# Supplementary note: tuning a three-helix minibinder against a TetR-family regulator

The site poses a problem of mixed chemistry. Greasy and aromatic side chains make up much of the surface, but lysines, arginines and histidines are set among and around them. A binder needs nonpolar side chains that fit the rings, and polar or acidic ones that answer the positive charge without being buried away from a partner.

The target is a TetR-family transcriptional regulator from Gracilibacillus; proteins of this family typically bind DNA and respond to small molecules. Every statement here about structure or binding comes from computed models, not from measurement.

Target sequence: MAARRAVEQELTRQMIIDVAHELFVEEGYQNVSMRKIARSLGYSHGAIYYHFKNKADLLTAMVDQDFAMINNEIDKLDHLNMKNEEKLRQLLLGYIQFGVNHKHHYEVMFMIRDKEVNSHTMESPNKSYYRFSKKVAELTNNQLPVTVIWSVFLMLHGFVAQYCRTDQSYENIRGLAETHVHLILRAINN

Starting binder sequence: DDDDDFYVSEEEMREFLALLRRTVDSFEDAGDVDDEDVEELKALAQEIESAIGSLSPKTFFEAAGWLLRQFLRLLSEYAFSRFRRARR

This is the structural model for those sequences.
């Protein structure tokens, strides 16, 4: 029948990152070891170290991947043939959809309070906030003050933070997300 | 690179940092968050403010992104602490 996972399926960096995300969110960075990650995957302790030198190396790779995903979604807007107002709507909805559909990633990026996570995080989150802020500014013809752009981000975060710790799918809350984004758009247009 | 026409004035930068600082002070007064974490956030905001005249808009927003991330983590800690106490 199907061969053992360690024998037939090569352990990948992505498999390790995915399990690490879940464990860090559930138990906290300090309470998760490379051994625990290996045990959860059904692989040897040494197999994990083949891919990552230590827990900090894994955390760095995980965070970088998370923000690459966000940046790619922002960049896709440049390829859409639509008016800036609709691009802005898609940007804001896309933020919520990303956070709700990638709950573990979102929590690692913005919600877990842990000094080692803070000290090991790369500059990727900073660049992502810059790219988000720049895109909002471009799509609003550079009319929004910095504090308004910040407030838009806080309003999006508040929505995602509410639902990323639930079992709700984006489909289940899509109407609420659309209402929330509608209110944001009305607020910045006045 | 090209500044990408993304502009923020020194006045806007200072207003943002002042707002953040006032908000963080309220967390410290409540005592629901780690004082060391509050002081680290204040120190970062002060460092940005001290360099404000030499920051490009891009560099400012990248630093603001770091501040935002630390602020959101503190905000989550504060809200959870308040919720837990209220339910006791």
């Amino acid at each position: 029948m199907a061969a053992r996972r360690a024998v037939e399926q090569e352990l990948t960096r992505q498999m390790i990152i995915d399990v690490a995300h879940e464990l860090f969110v559930e138990e906290g960075y300090q309470n998760v070891s490379m051994r625990k990650i290996a045990r959860s995957l059904g692989y040897s302790h040494g197999a994990i170290y083949y891919h990552f030198k230590n827990k900090a190396d894994l955390l760095t790779a995980m965070v970088d991947q998370d923000f690459a995903m966000i940046n790619n979604e922002i960049d896709k807007l440049d390829h859409l043939n639509m008016k800036n107002e609709e691009k802005l709507r898609q940007l804001l909805l896309g933020y919520i959809q990303f956070g709700v559909n990638h709950k573990h990633h979102y929590e690692v990026m913005f919600m877990i309070r842990d000094k080692e996570v803070n000290s090991h995080t790369m500059e990727s989150p900073n660049k992502s906030y810059y790219r988000f802020s720049k895109k909002v500014a471009e799509l609003t013809n550079n009319q929004l003050p910095v504090t308004v752009i910040w407030s838009v981000f806080l309003m999006l975060h508040g929505f995602v933070a509410q639902y990323c710790r639930t079992d709700q799918s984006y489909e289940n809350i899509r109407g609420l997300a659309e209402t929330h984004v509608h209110l944001i758009l009305r607020a910045i247009n006045n | 690179d090209d500044d990408d026409d993304f502009y923020v004035s020194e006045e806007e930068m200072r207003e943002f940092l002042a707002l953040l600082r006032r908000t963080v002070d309220s967390f410290e007064d409540a005592g629901d968050v780690d004082d060391e974490d509050v002081e680290e956030l204040k120190a970062l905001a002060q460092e940005i403010e001290s360099a404000i005249g030499s920051l490009s808009p891009k560099t400012f927003f990248e630093a603001a992104g770091w501040l935002l991330r630390q602020f959101l983590r503190l905000l989550s800690e504060y809200a959870f602490s308040r919720f837990r106490r209220a339910r006791r």

On the target, Y129, Y130, V146, W150 and F153 supply much of the greasy surface, with F110 and M111 further along. K115, K127, K134, R113 and R165 supply positive charge. The 88-residue binder presents an N-terminal loop and three helices. In the starting model, F16 and L20 on helix 1 pack on W150, helix 3 runs past Y129, Y130 and F110, and acids such as D4, D37 and E77 pair with basic target residues. Each step below is compared with the incumbent, the best design so far.

## Step 1: K58R + R73I + F80R

K58R + R73I + F80R, all on helix 3, seems to enhance predicted affinity. R58 still packs on target Y130, though it now sits near the like charge of K127. R73 had hydrogen-bonded to the backbone of V108 and M109 and to N118; I73 instead packs on F110 and R113. F80 had no steady contact, whereas R80 hydrogen-bonds to the backbone of M111. A greasy side chain beside F110 may help, but the mutations are not separated. All three are carried forward.

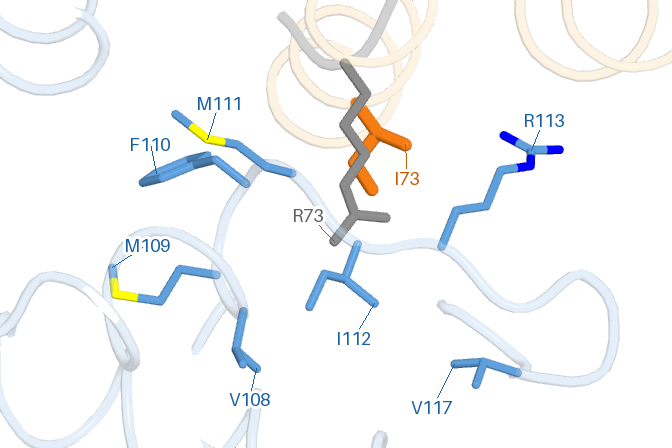
Close-up of R73I, with the old side chain in gray, the new one in orange and target residues V108, M109, F110, M111, I112, R113 and V117 in blue. Here and below, any dashes link polar atoms that lie close in one sampled model; the discussion ignores those that don't recur across predictions.

## Step 2: D2E + F16M + R58L

Benchmarked against the incumbent, the D2E + F16M + R58L variant is ranked far lower for predicted binding. In the incumbent, loop residue D2 makes only slight contact with Y130 and K134, F16 on helix 1 packs on V146 and W150, and R58 on helix 3 packs on Y130. The variant's model does not settle on a placement against the target, so there are no new contacts to read and no way to say which mutation matters. The incumbent stays.

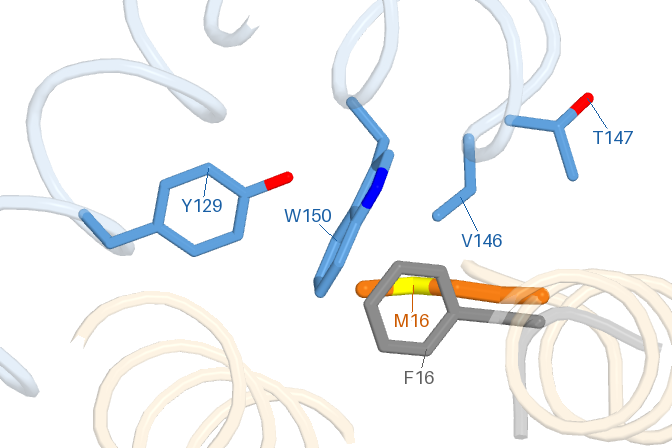
Close-up of F16M near target residues Y129, V146, T147 and W150.

## Step 3: D3T + E12N

With D3T + E12N in place, binding to the target holds roughly steady, per the model. D3, in the loop, only grazes K134, and T3 loses even that. On helix 1, E12 packs on V146 and N12 does the same. Elsewhere, W66 picks up packing on S119 while S76 loses M111. Both mutated positions touch the target lightly, which may be why little changes. The incumbent stays, with D3 and E12.

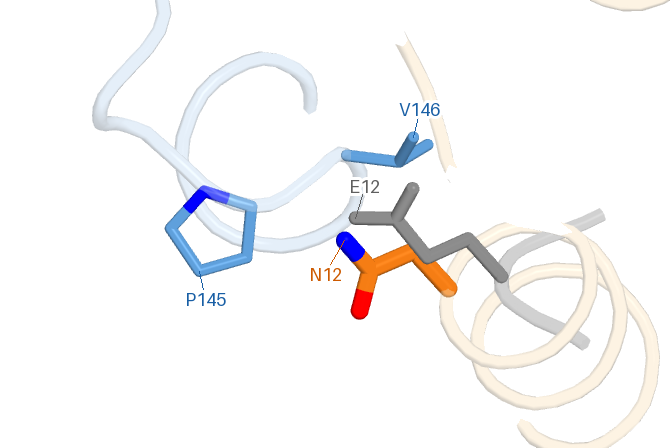
Close-up of E12N near target residues P145 and V146.

## Step 4: F16L + V24A + W66G

The predicted change in binding for F16L + V24A + W66G is close to none. On helix 1, L16 packs on V146 and W150 just as F16 does, and residue 24 has no steady contact in either form. On helix 3, W66 packs on N126; G66 has no side chain to do so, but its backbone hydrogen-bonds to N126. The salt bridge from D37 to K115 disappears. Leucine is probably greasy enough to stand in for phenylalanine here. None of the three is carried forward.

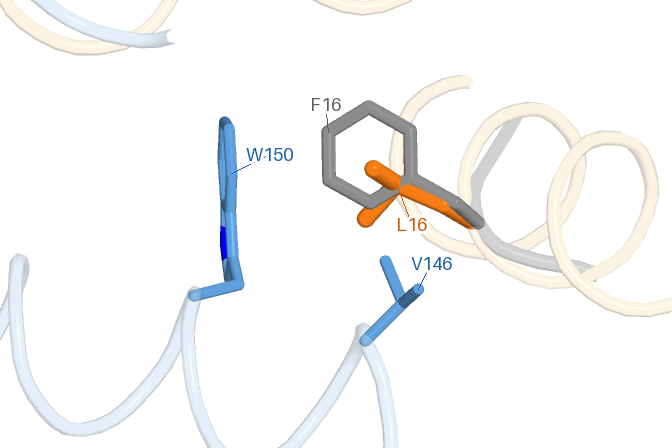
Close-up of F16L near target residues V146 and W150.

## Step 5: F16Y + E40A + R58F + G65R

For predicted binding to the target, F16Y + E40A + R58F + G65R is strongly harmful. F16 packs on V146 and W150 and R58 on Y130, while G65 on helix 3 lies lightly against Y129 and E40 on helix 2 has no steady contact. With the mutations, the model finds no dependable way to dock the binder. A long, charged arginine replacing glycine beside Y129 is one possible cause, but nothing isolates it. The incumbent stays.

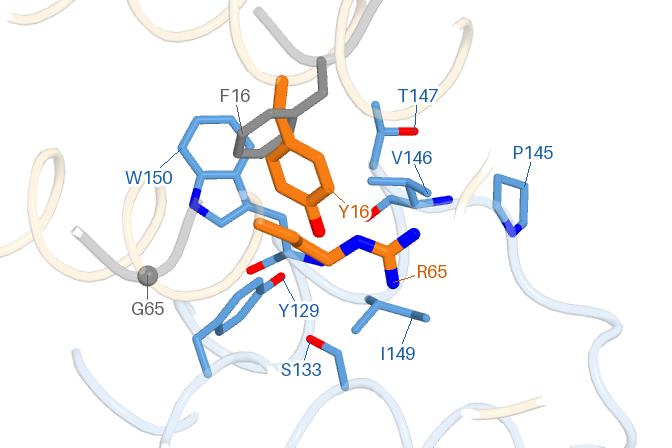
Close-up of F16Y and G65R, with the variant laid onto the earlier design's pose, near target residues Y129, S133, P145, V146, T147, I149 and W150.

## Step 6: E15A + F16L + T23Q + W66G

This binder, given E15A + F16L + T23Q + W66G, is predicted to bind the target more tightly. F16L and W66G return from step 4; E15A and T23Q, both on helix 1, are new. A15 now brushes T147, where E15 had no steady contact. L16 packs on T147 and W150, Q23 touches nothing steadily, and G66 only skims N126. Elsewhere, L44 packs on H120 and Q70 hydrogen-bonds to S119, while A64 loses Y129. Removing an unpaired charge at position 15 may help, though T23Q came with it. All four mutations are carried forward.

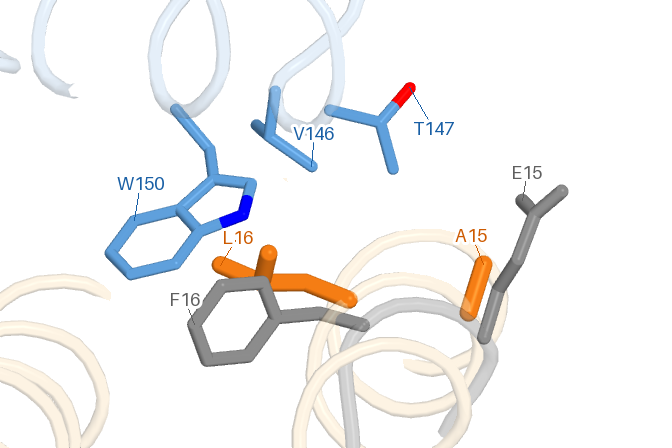
Close-up of F16L and E15A near target residues V146, T147 and W150.

## Step 7: F61V + S76D

F61V + S76D, both on helix 3, seems to enhance predicted affinity again. F61 packs on Y129, Y130, S133 and V146; the smaller V61 keeps the two tyrosines and gives up the rest. S76 packs on M111, and D76 keeps that packing while adding a salt bridge to R165. F6 also gains I149, and the G66 backbone hydrogen-bonds to N126. The new pairing of opposite charges at R165 is a likely contributor, but the two mutations are not tested apart. Both are carried forward.

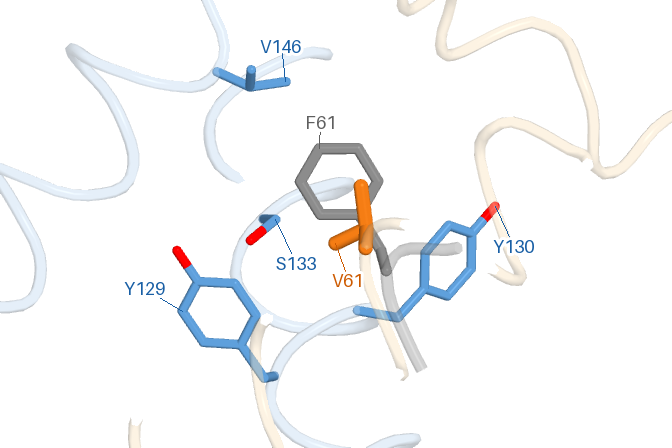
Close-up of F61V near target residues Y129, Y130, S133 and V146.

## Step 8: D34I + D76F

Benchmarked against the incumbent, the D34I + D76F variant is ranked lower for predicted binding. D34, in a loop, forms a salt bridge with K115, and I34 has no steady contact. On helix 3, F76 still packs on M111 and lies against R165, but the salt bridge there is gone. E77 also loses its salt bridge with R113. Both mutations remove an acid that faces a basic target residue, which probably costs something, though the shares are unknown. The incumbent keeps D34 and D76.

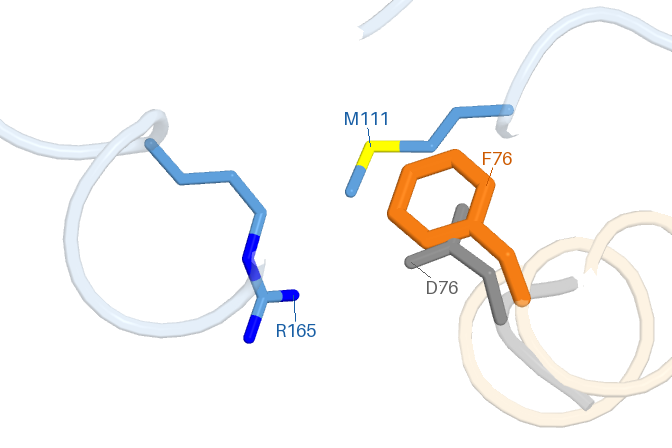
Close-up of D76F near target residues M111 and R165.

## Step 9: M13K + L20A

With M13K + L20A, both on helix 1, binding to the target rises, per the model. Residue 13 has no steady contact before or after. L20 packs on W150, and the much smaller A20 still does. L19 now packs on W150 too, and Q23 both packs on it and hydrogen-bonds to it. The salt bridge from D34 to K115 is lost. Trimming position 20 may make room for its neighbors at the tryptophan. Both mutations are carried forward.

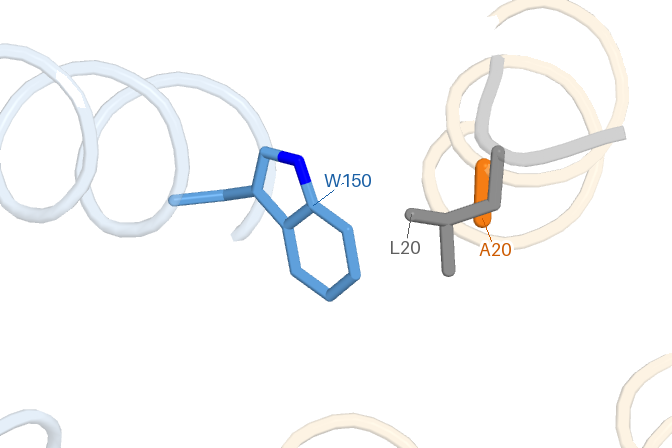
Close-up of L20A near target residue W150.

## Step 10: E62I + D76R

The predicted change in binding for E62I + D76R is a large decrease. On helix 3, I62 packs on N126, K127 and Y130 as E62 does, but without a negative charge beside K127. R76 keeps M111 and finds a salt bridge with E107, yet it trades the one with R165 for a clash of like charges. That reversal is a plausible reason for part of the loss; E62I may supply the rest. The incumbent stays.

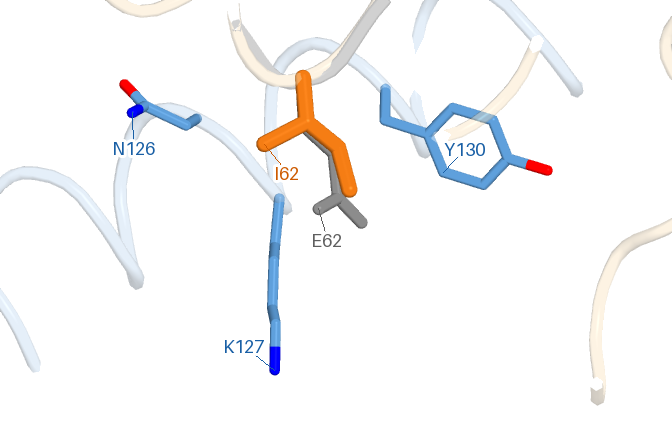
Close-up of E62I near target residues N126, K127 and Y130.

## Step 11: L19E + E62R + L68S + R80E

For predicted binding to the target, L19E + E62R + L68S + R80E is severely harmful. L19 packs on W150, E62 on N126, K127 and Y130, and L68 on Y129, W150 and F153; R80 packs on R165 despite their like charges. The variant has no reliable modelled placement, so its contacts cannot be compared. L19E and L68S put polar groups where greasy ones met aromatic rings, a likely but unisolated cause. The incumbent stays.

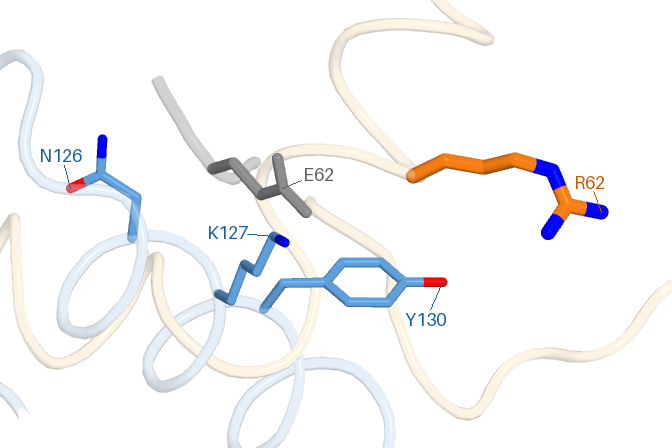
Close-up of E62R, with the variant laid onto the earlier design's pose, near target residues N126, K127 and Y130.

## Step 12: A15I + A64V + L72Y + E77D

This binder, given A15I + A64V + L72Y + E77D, is predicted to bind the target much more loosely. Locally little looks wrong: I15 packs on T147, V64 packs on W150, and D77 keeps the salt bridge to R113. On helix 3, Y72 gains L154 and keeps H157 but loses F110. On helix 1, L19 and Q23 both lose W150. The added bulk may push the helices out of their former fit. The incumbent stays.

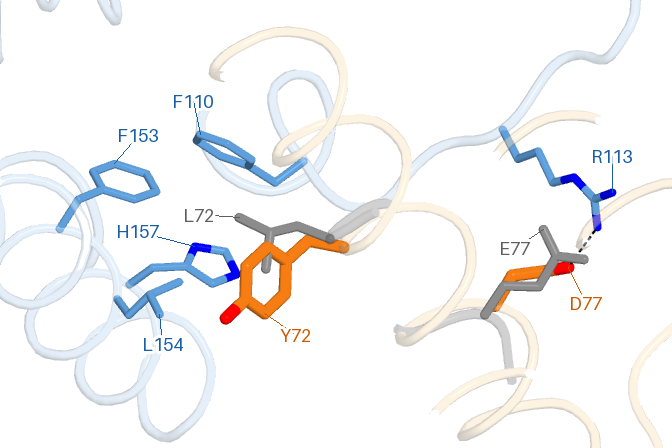
Close-up of L72Y and E77D near target residues F110, R113, F153, L154 and H157.

## Step 13: A30T + L44N

A30T + L44N seems to diminish predicted affinity. A30, on helix 1, has no steady contact, and neither does T30. On helix 2, L44 packs on H120; N44 does so too and adds a hydrogen bond. D34 even regains its salt bridge with K115. The visible loss is elsewhere, where L19 and Q23 come away from W150. The contacts do not show how either mutation would cause that. The incumbent stays.

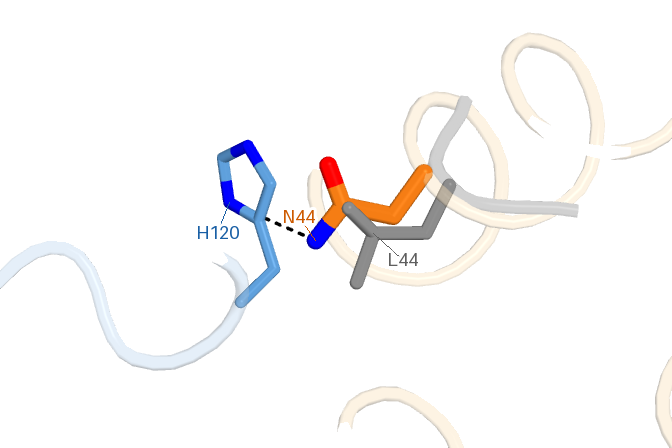
Close-up of L44N near target residue H120.

## Step 14: D3P + E62Y

Benchmarked against the incumbent, the D3P + E62Y variant is ranked far lower for predicted binding. Residue 3 has no steady contact in either form. Y62 packs on N126, K127 and Y130, the same neighbors E62 has, but it lacks the acid's negative charge near K127, which may matter. L16 loses V146, and L19 and A20 lose W150, while E36 gains a salt bridge with K115. The incumbent stays.

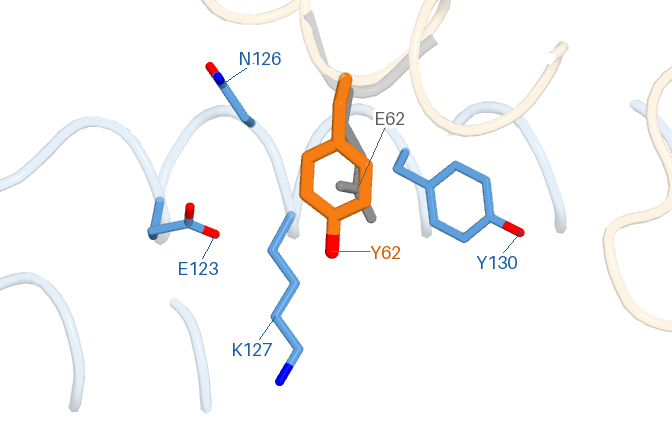
Close-up of E62Y near target residues E123, N126, K127 and Y130.

## Step 15: V61I + E62P

With V61I + E62P, binding to the target drops steeply, per the model. I61 keeps Y129 and Y130 and adds V146. P62 still packs on N126 and Y130 but loses K127. D37 and E40 gain salt bridges with K115, while Q23 loses W150 and R69 loses F67. Proline is a poor fit within a helix, so E62P is the likelier culprit, though the pair is not separated. The incumbent stays.

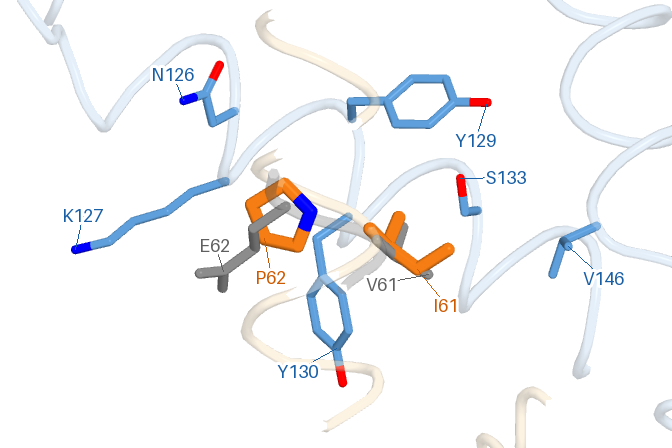
Close-up of V61I and E62P near target residues N126, K127, Y129, Y130, S133 and V146.

## Step 16: L19Y + Q23F + L74D + R80Y

The predicted change in binding for L19Y + Q23F + L74D + R80Y is a large decrease. In the incumbent, L19 and Q23 share W150, L74 on helix 3 packs on R113, and R80 lies against R165. The variant's modelled position on the target is too uncertain to interpret. Two large rings on helix 1 may be too bulky for the space beside W150, but the other mutations could be at fault. The incumbent stays.

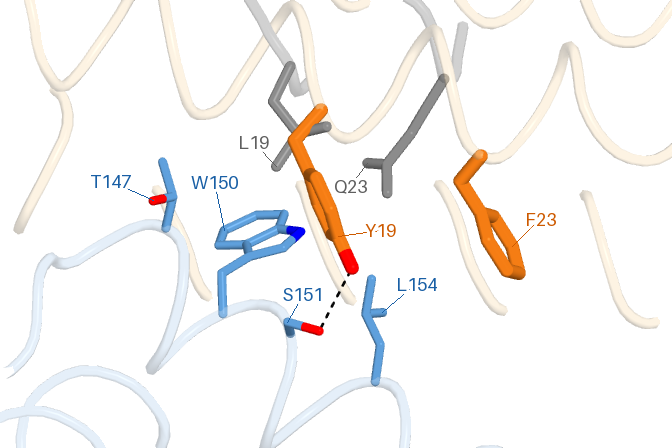
Close-up of L19Y and Q23F near target residues T147, W150, S151 and L154.

## Step 17: D3S + E62L

For predicted binding to the target, D3S + E62L is strongly harmful. S3, like D3, has no steady contact. L62 packs on N126, K127 and Y130 as E62 does, and its backbone even hydrogen-bonds to N126. What it lacks is the negative charge near K127, a plausible reason for the loss. L19 and A20 also lose W150, as does the hydrogen bond from Q23. The incumbent stays.

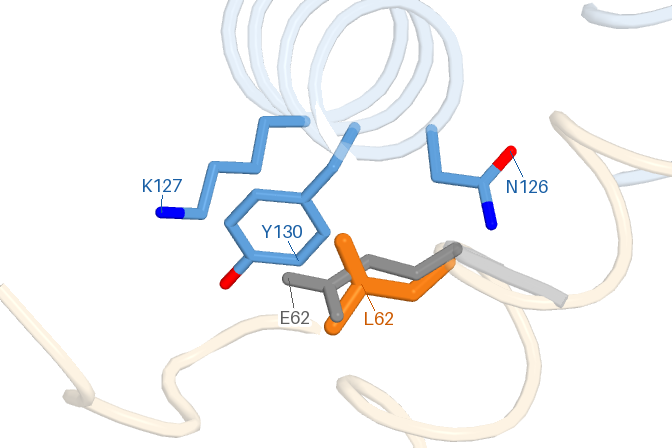
Close-up of E62L near target residues N126, K127 and Y130.

## Step 18: E40A + L44M + L68Y

This binder, given E40A + L44M + L68Y, is predicted to bind the target more loosely. On helix 2, E40 loses its faint touch on H120 as alanine, and M44 meets H120 less firmly than L44. On helix 3, Y68 keeps W150 but loses Y129 and F153, and L19 and Q23 lose W150 as well. The larger, more polar tyrosine may fit this greasy spot poorly. The incumbent stays.

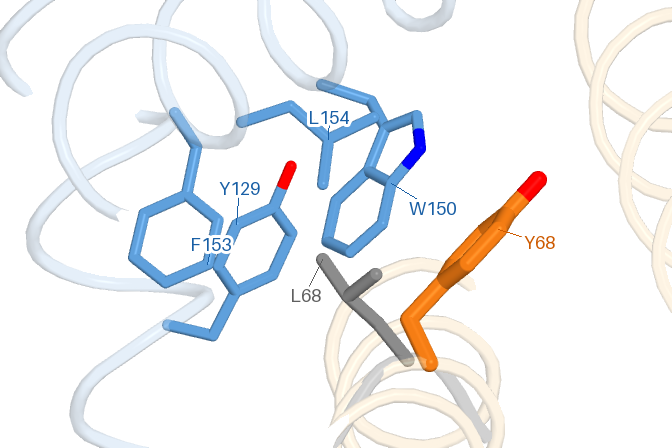
Close-up of L68Y near target residues Y129, W150, F153 and L154.

## The overall best design

The best design is the one from step 9. It carries M13K, E15A, F16L, L20A, T23Q, K58R, F61V, W66G, R73I, S76D and F80R, and is predicted to bind far better than the start.

Final binder sequence: DDDDDFYVSEEEKRALLALARRQVDSFEDAGDVDDEDVEELKALAQEIESAIGSLSPRTFVEAAGGLLRQFLILLDEYARSRFRRARR

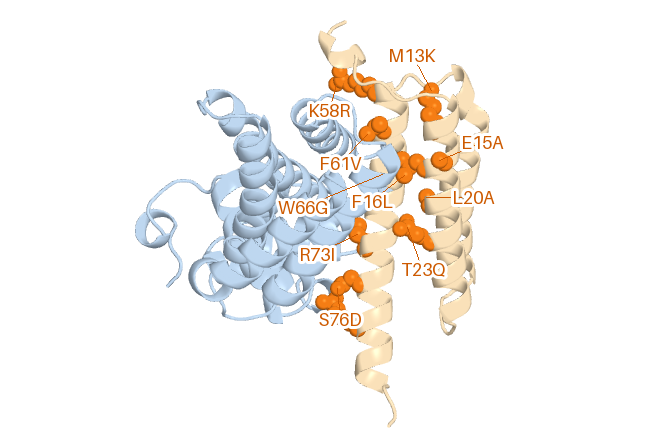
The whole final complex, with the target in pale blue, the binder in pale orange and the side chains that differ from the start as orange spheres.

## What this target wants from a binder

The predictions favor a compact, greasy helix 1 against W150: leucine at 16 and 19, alanine at 20 and glutamine at 23. Leucine at 16 does no harm in one setting and belongs to an improvement in another. Charge or a large ring at 19 appears only in failed combinations.

On helix 3, leucine at 68 suits Y129, W150 and F153; both serine and tyrosine there accompany losses. Valine at 61 is enough for the two tyrosines, and isoleucine at 73 suits F110.

Charge matters as much. Glutamate at 62, beside K127, is the most consistent signal: isoleucine, arginine, tyrosine, proline and leucine all accompany large predicted losses. Each came with other mutations, but keeping similar packing did not rescue the greasy replacements. Aspartate at 76 pairs with R165, and both phenylalanine and arginine there come with worse predictions. Glutamate at 77 pairs with R113. Salt bridges to K115 are a weaker guide, since they come and go in better and worse designs alike.

What to avoid, on this evidence, is losing the acids at 62 and 76, putting polar or oversized groups against the aromatic patch, and judging a mutation only by its own contacts. Several losing designs look sound at the mutated residue yet lose the grip of helix 1 on W150. Loop position 3 looks tolerant at best: D3T accompanies little change, and the later losses there came alongside changes at 62.